# Nanobody variants against a bacterial GIY-YIG domain-containing protein

Target, a bacterial GIY-YIG domain-containing protein: MNEKVYFVYLLASGRNGTLYAGSTSHLVHRVFQHKSGTFDGFTRMHRVDRLVWFEVHGSAREMVVRERRIKEWQRAWKIELIEAMNPRWHDLYGELLGGVSLRPE

Starting nanobody, numbered sequentially: EVQLVESGGGLVQPGGSLRLSCAASGFVSDSILYEWVRQAPGKGLEWVSEIRDADGETKYPQSVRGRFTISRDNAKNTLYLQMNSLRPEDTAVYYCAKLVVRRVSGSGSVSRIVRGQGTLVTVSS

Folding the sequences together gives this model.
Amino acid sequence: MNEKVYFVYLLASGRNGTLYAGSTSHLVHRVFQHKSGTFDGFTRMHRVDRLVWFEVHGSAREMVVRERRIKEWQRAWKIELIEAMNPRWHDLYGELLGGVSLRPE
Amino acid sequence: EVQLVESGGGLVQPGGSLRLSCAASGFVSDSILYEWVRQAPGKGLEWVSEIRDADGETKYPQSVRGRFTISRDNAKNTLYLQMNSLRPEDTAVYYCAKLVVRRVSGSGSVSRIVRGQGTLVTVSS
């Protein structure tokens, strides 16, 4: 039995750049929309389209609560979250498309 | 653990159709999303389609919407991409991929995608 999963994610304009938090049940599609400029005016205007972090959640409620909390966090806390598993701010979208293991740390 | 083999590529004329297959072997019970991506000569990877394992919901970029259909056969552990009304710009190596979820922290899980070696589709007159 396969359960739905949900994603909370952070985009950046570059290393230590402008950040955007969001959530979705279709991560690759959503990041594609950001990169193509067809989802959100803020991320299009500021070129915030590098996927630098994401989490998987088992319920939509958990996803919504987590997203709201992350949006309210100070920038320093978002940076700590990113750098705990992606210290060089690699764009994880290419890794999603490339079929390689994402680093858990 | 999971191995993927794409097949069904070949040479086809513009307007033609092809059906790609992606056979999975190994343990696959933790897959969440299945995807097709492609890489045209000299270009980067482009996302082509996605199907969510839990309910079969599909997503497509505008460039292929209405022409391509992703589907899967759970009994055979096989993912398909039906490609109709093919155009020269669809020429690419096509790869299938799976999002695999593993829990690694108290706040969430780290996900990974596994893709195969690819199958070449050439659309040319």
């Amino acid at each position: 039995m396969n359960e739905k999963v949900y994603f909370v994610y952070l985009l950046a304009s570059g290393r230590n750049g402008t950040l955007y938090a969001g959530s979705t049940s279709h991560l690759v599609h959503r990041v594609f929309q950001h990169k193509s400029g067809t989802f959100d005016g803020f991320t299009r205007m500021h070129r915030v389209d590098r996927l630098v972090w994401f989490e998987v959640h088992g319920s939509a409620r958990e996803m919504v609560v987590r997203e709201r909390r992350i949006k309210e966090w100070q920038r320093a806390w978002k940076i700590e979250l990113i750098e705990a598993m992606n210290p060089r701010w690699h764009d994880l979208y290419g890794e999603l498309l490339g079929g390689v293991s994402l680093r858990p740390e | 653990e999971v191995q993927l083999v794409e097949s069904g590529g070949g040479l086809v004329q513009p307007g033609g159709s092809l059906r790609l297959s992606c056979a999975a072997s190994g343990f696959v019970s933790d897959s969440i999303l299945y995807e097709w991506v492609r890489q045209a000569p000299g270009k980067g990877l482009e996302w082509v389609s996605e199907i969510r394992d839990a309910d079969g919901e599909t997503k497509y970029p505008q460039s292929v919407r209405g022409r391509f259909t992703i589907s899967r056969d759970n009994a055979k552990n096989t993912l398909y991409l039906q490609m109709n009304s093919l155009r020269p710009e669809d020429t690419a190596v096509y790869y299938c991929a799976k999002l695999v979820v593993r829990r690694v922290s108290g706040s969430g899980s780290v996900s990974r995608i596994v893709r195969g070696q690819g199958t070449l589709v050439t659309v040319s007159s």

All structures and changes in binding were computed predictions, not laboratory measurements.

## Round 1: L33→M + I113→V

With L33→M + I113→V, predicted binding was much stronger than for the starting design, and the pair became the reference. In CDR1, M33 kept leucine's contact with target F7 and also reached target H26, perhaps through its longer, more flexible chain. In CDR3, V113 lay against target L96, as isoleucine had. Neither substitution was tested alone.

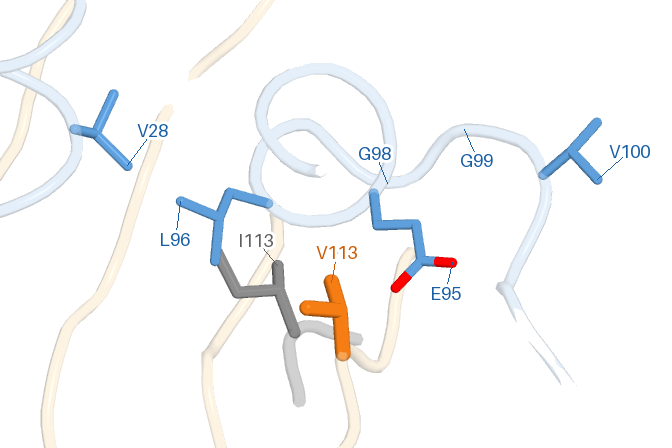
I113→V near target L96 and G98, with the old side chain gray, the new one orange and target residues blue. The close-ups each come from a single predicted structure, whose polar contacts are dashed; only those that persist from model to model count as bonds in the text.

## Round 2: E57→A

E57→A in CDR2 lowered predicted affinity sharply and was dropped. The glutamate had rested against target H26 and hydrogen-bonded to it, a bond that alanine's methyl group cannot make. The variant could not be placed reliably on the target.

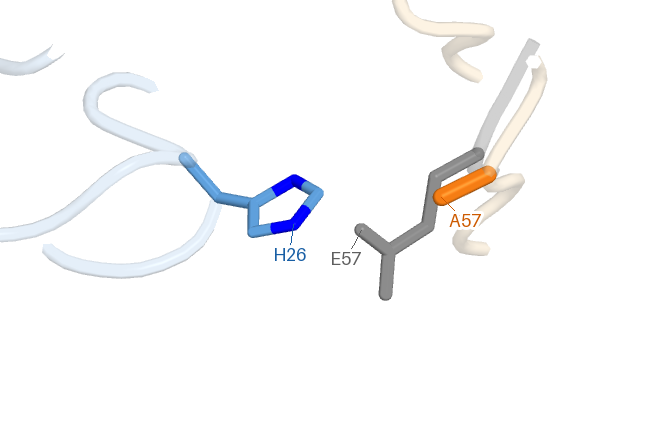
E57→A beside target H26.

## Round 3: E57→K

E57→K was far inferior by the score, so E57 stayed. Again no dependable binding mode emerged. Lysine is long but positively charged, which suggested that length alone could not replace the carboxylate beside target H26.

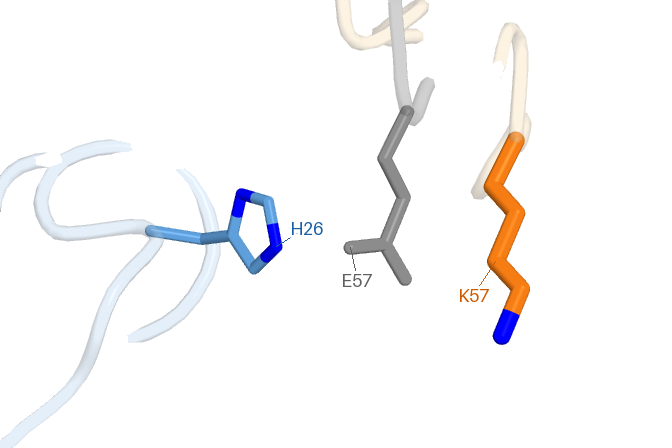
E57→K beside target H26.

## Round 4: K59→R + R112→F

The modelled interface deteriorated greatly with K59→R + R112→F, and neither was kept. In CDR2, R59 retained lysine's contacts with target H26 and H29 and added a hydrogen bond to H29. CDR3 position 112 had no consistent target contact before or after. Binder I32 lost target F7 while binder S109 gained target V56, but these changes did not readily explain the decline.

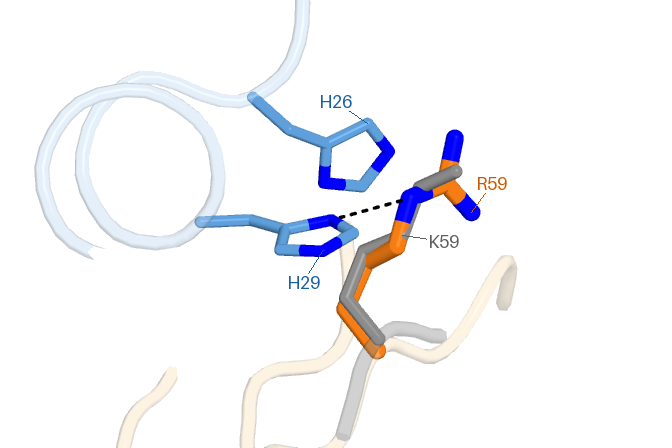
K59→R with target H26 and H29.

## Round 5: S111→L

S111→L in CDR3 raised predicted affinity and joined the reference. Serine had only grazed target F54, whereas leucine packed against it. A larger nonpolar side chain probably suited this aromatic surface, even though binder L99 lost contact with target F7.

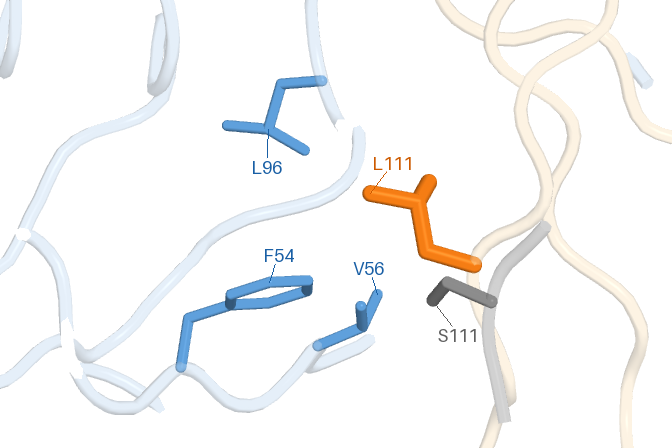
S111→L among target F54, V56 and L96.

## Round 6: M33→L + E35→Y + R52→S

Predicted binding was much weaker with M33→L + E35→Y + R52→S, leaving the reference unchanged. In CDR2, R52 had lain against target K4 and H26 and hydrogen-bonded to target S25 and H26; the short serine merely brushed H26. In CDR1, L33 traded target H26 for F7, and Y35 added a hydrogen bond to the backbone of target L96. Losing the arginine's network was a plausible cause, though it was not isolated.

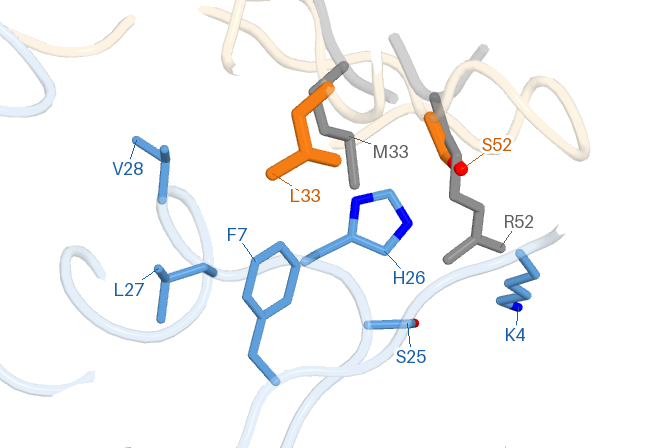
R52→S and M33→L near target K4, F7, S25 and H26.

## Round 7: S31→R

S31→R left predicted affinity essentially unchanged and was not adopted. Neither residue at this CDR1 position engaged the target consistently, so the added charge apparently found no partner.

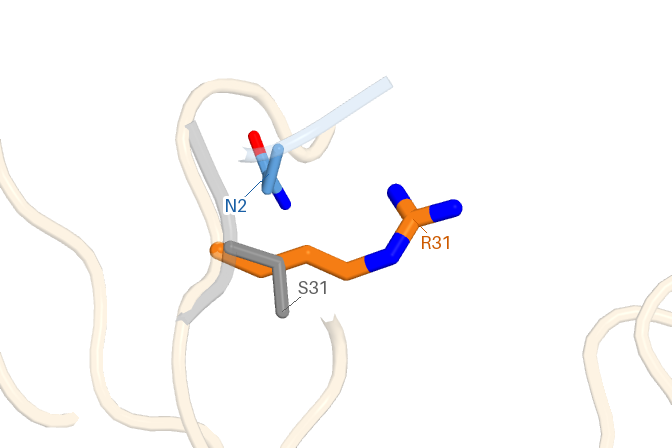
S31→R near target N2.

## Round 8: S31→L + E35→I + A54→N

By the score, S31→L + E35→I + A54→N was comparable to the reference, which stood. L31 made no lasting contact, I35 touched target L97 instead of V28, and N54 in CDR2 kept target K4 but not E3. The salt bridge from binder D55 to target K4 also disappeared. These changes may have been minor or may have offset one another.

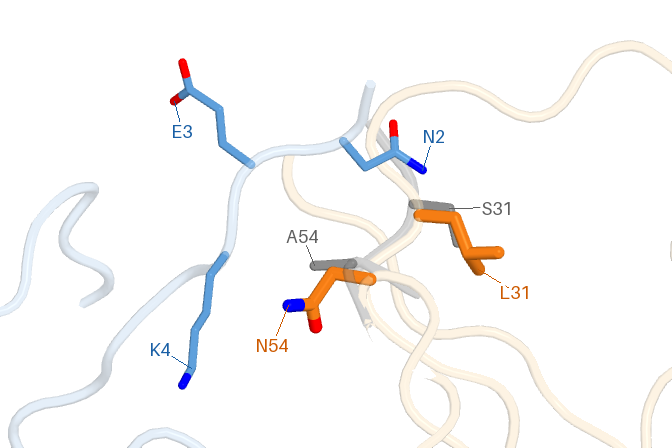
A54→N and S31→L near target N2, E3 and K4.

## Round 9: S31→A + E50→A + L111→W

The modelled interface improved with S31→A + E50→A + L111→W, and all three entered the reference. The binder shifted on the target. Where leucine had contacted only target F54, W111 spread across F54, E95, L96 and R103 and made a backbone hydrogen bond to R103. The backbone of A31 bonded to target N2, while A50 in CDR2 gave up glutamate's hydrogen bond to target H26. The broad indole ring was a likely contributor, but its share could not be separated.

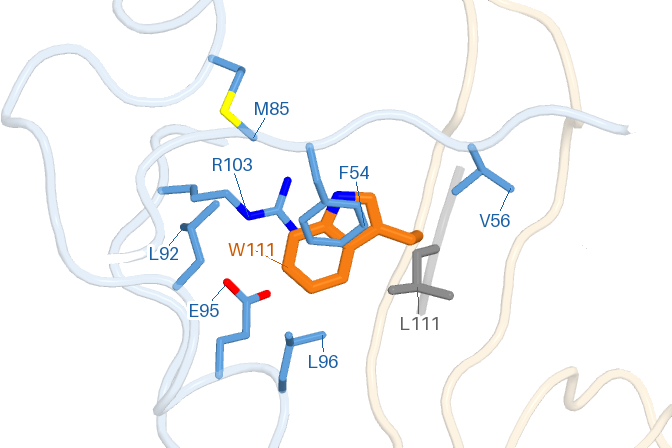
L111→W among target F54, E95, L96 and R103.

## Round 10: D30→H + A31→Q + E57→Y

D30→H + A31→Q + E57→Y was expected to hurt binding greatly and was discarded. In the reference, CDR1 residues D30 and A31 lay by target N2, and E57 rested on target H26. The variant's placement was too uncertain to compare contacts. Given rounds 2 and 3, replacing E57 may have been enough to cause the loss.

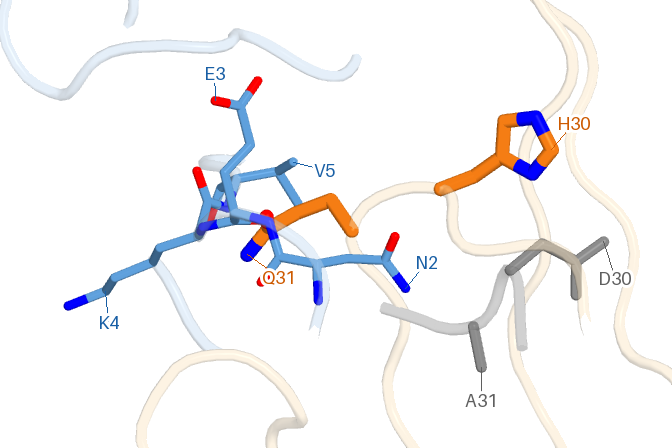
A31→Q and D30→H laid onto the earlier design's pose, near target N2, E3, K4 and V5.

## Round 11: K59→L + S109→D

Predicted affinity was much lower for K59→L + S109→D, so the reference held. L59 still touched target H26 and H29, though without lysine's charge. In CDR3, S109 had packed against target V56 and hydrogen-bonded to its backbone, whereas aspartate hardly reached it, possibly for lack of a hydroxyl donor. Binder A31 and D53 each lost a hydrogen bond to target N2 as well.

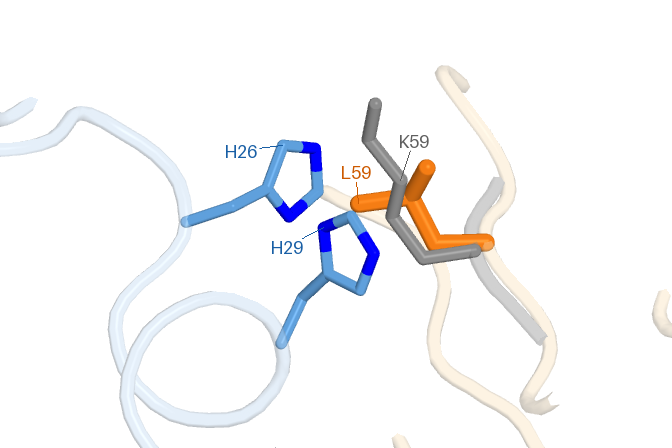
K59→L with target H26 and H29.

## Round 12: E35→K

E35→K alone made predicted binding far weaker and was rejected. Lysine kept glutamate's contact with target L97, added V28 and bonded to the L96 backbone. However, binder W111 lost target L96, and binder A31 and D53 each lost a bond to target N2. Accommodating the longer side chain may have disturbed more valuable contacts.

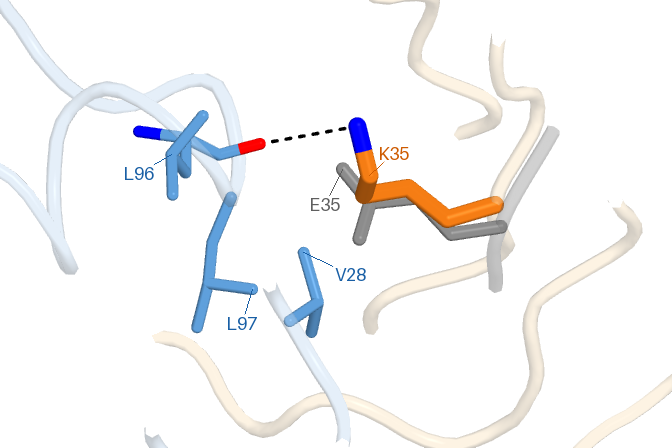
E35→K among target V28, L96 and L97.

## Round 13: E35→Y + R52→D + W111→V

The combination E35→Y + R52→D + W111→V was markedly inferior by the score and was set aside. D52 turned a like-charge pairing with target K4 into a salt bridge but lost arginine's hydrogen bonds to target S25. The small V111 retained only target F54, and Y35 again bonded to the backbone of target L96. Better charge matching apparently could not offset the other changes.

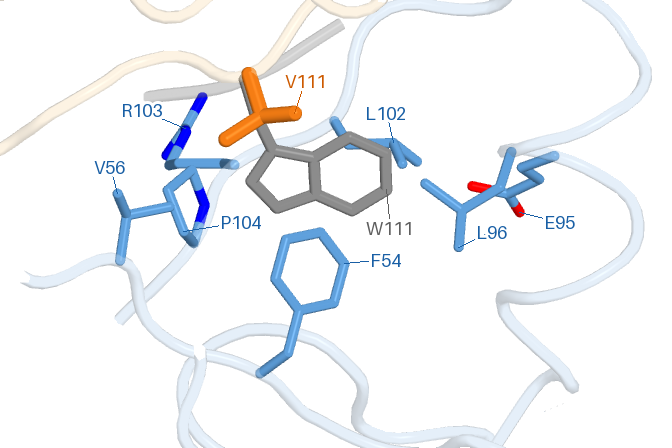
W111→V near target F54, E95, L96 and R103.

## Round 14: I32→F + R52→G + D53→G

With I32→F + R52→G + D53→G, predicted affinity was lower, and the reference was retained. In CDR1, I32 had nestled against target V5 and F7, but the bulkier phenylalanine held neither. The two CDR2 glycines lost the hydrogen bonds from R52 to target S25 and from D53 to target N2, and may also have loosened the loop.

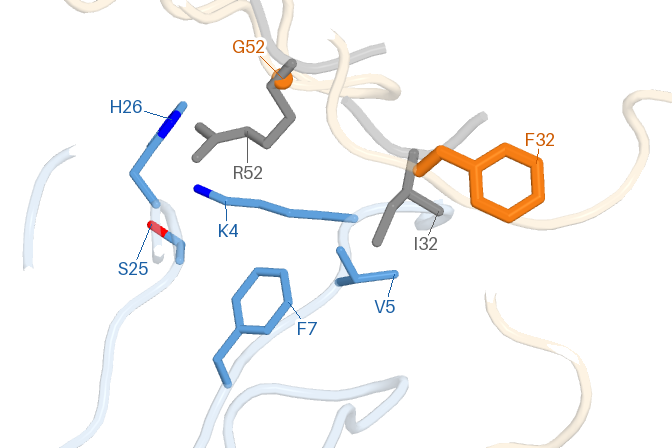
R52→G and I32→F near target K4, V5, F7, S25 and H26.

## Round 15: K59→R

On its own, K59→R made no appreciable difference to predicted binding and was not carried forward. Arginine preserved the charge and the contacts with target H26 and H29, and its extra hydrogen bond to H29 brought no evident benefit. This pointed to R112→F as the liability in round 4, although the reference had since changed.

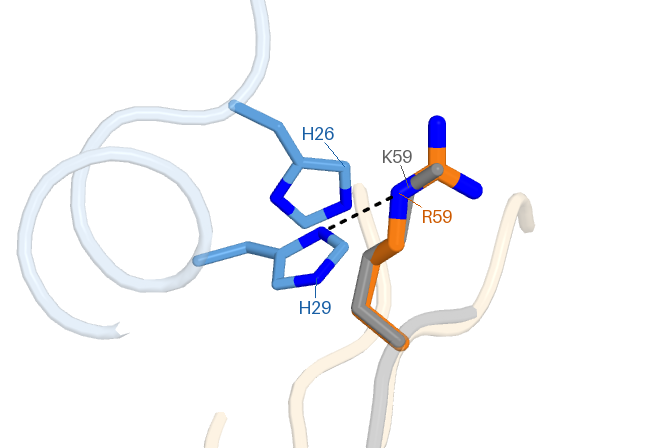
K59→R beside target H26 and H29.

## Round 16: E57→R

The modelled interface deteriorated severely with E57→R, and glutamate was kept. Arginine only skimmed target H26, against which E57 had packed, and binder D53 lost its bond to the backbone of target N2. As with lysine, a positive side chain seemed a poor replacement for the acid.

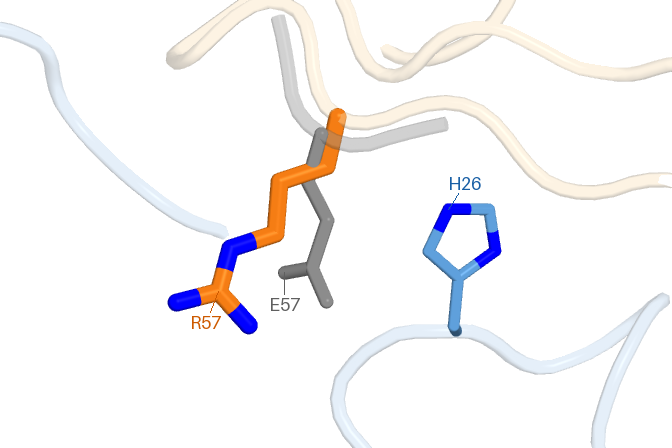
E57→R beside target H26.

## Final design

The best design came from round 9 and carried S31→A + L33→M + E50→A + S111→W + I113→V. Its predicted binding was far stronger than that of the starting design, and its interface was modelled with confidence.

Final sequence: EVQLVESGGGLVQPGGSLRLSCAASGFVSDAIMYEWVRQAPGKGLEWVSAIRDADGETKYPQSVRGRFTISRDNAKNTLYLQMNSLRPEDTAVYYCAKLVVRRVSGSGSVWRVVRGQGTLVTVSS

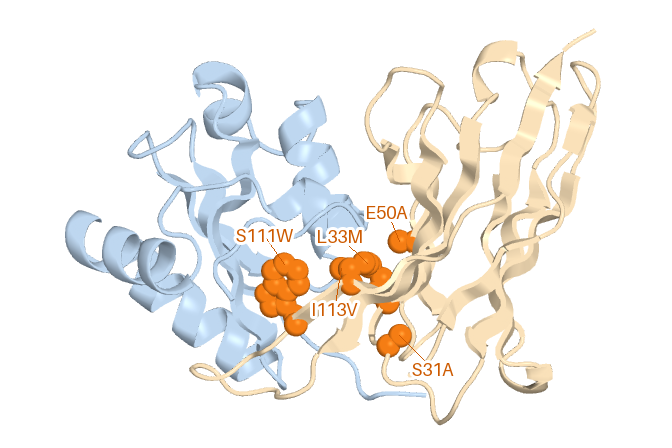
The final complex, with the target pale blue, the binder pale orange and side chains that differ from the start as orange spheres.

## What the target wants from a binder

The predictions favored nonpolar coverage of target F54, L96 and L97. Binder position 111 did best with a large hydrophobic side chain, ultimately tryptophan, while V113 met target L96 and framework V37, L45 and W47 covered target L97. In CDR1, aliphatic I32 and flexible M33 covered target V5, F7 and V28.

On the polar side, the clearest preference was for glutamate at binder position 57, beside target H26. The predictions also favored keeping R52 for target S25, D53 for target N2 and S109 for the backbone of target V56, although these were changed only in combinations. Either lysine or arginine suited binder position 59.

The predictions argued against replacing binder E57 or placing lysine at 35 and, less directly, against tyrosine at 35, short side chains at 52 and phenylalanine at 112. An added hydrogen bond or salt bridge did not by itself signal stronger predicted binding, especially when existing contacts were lost.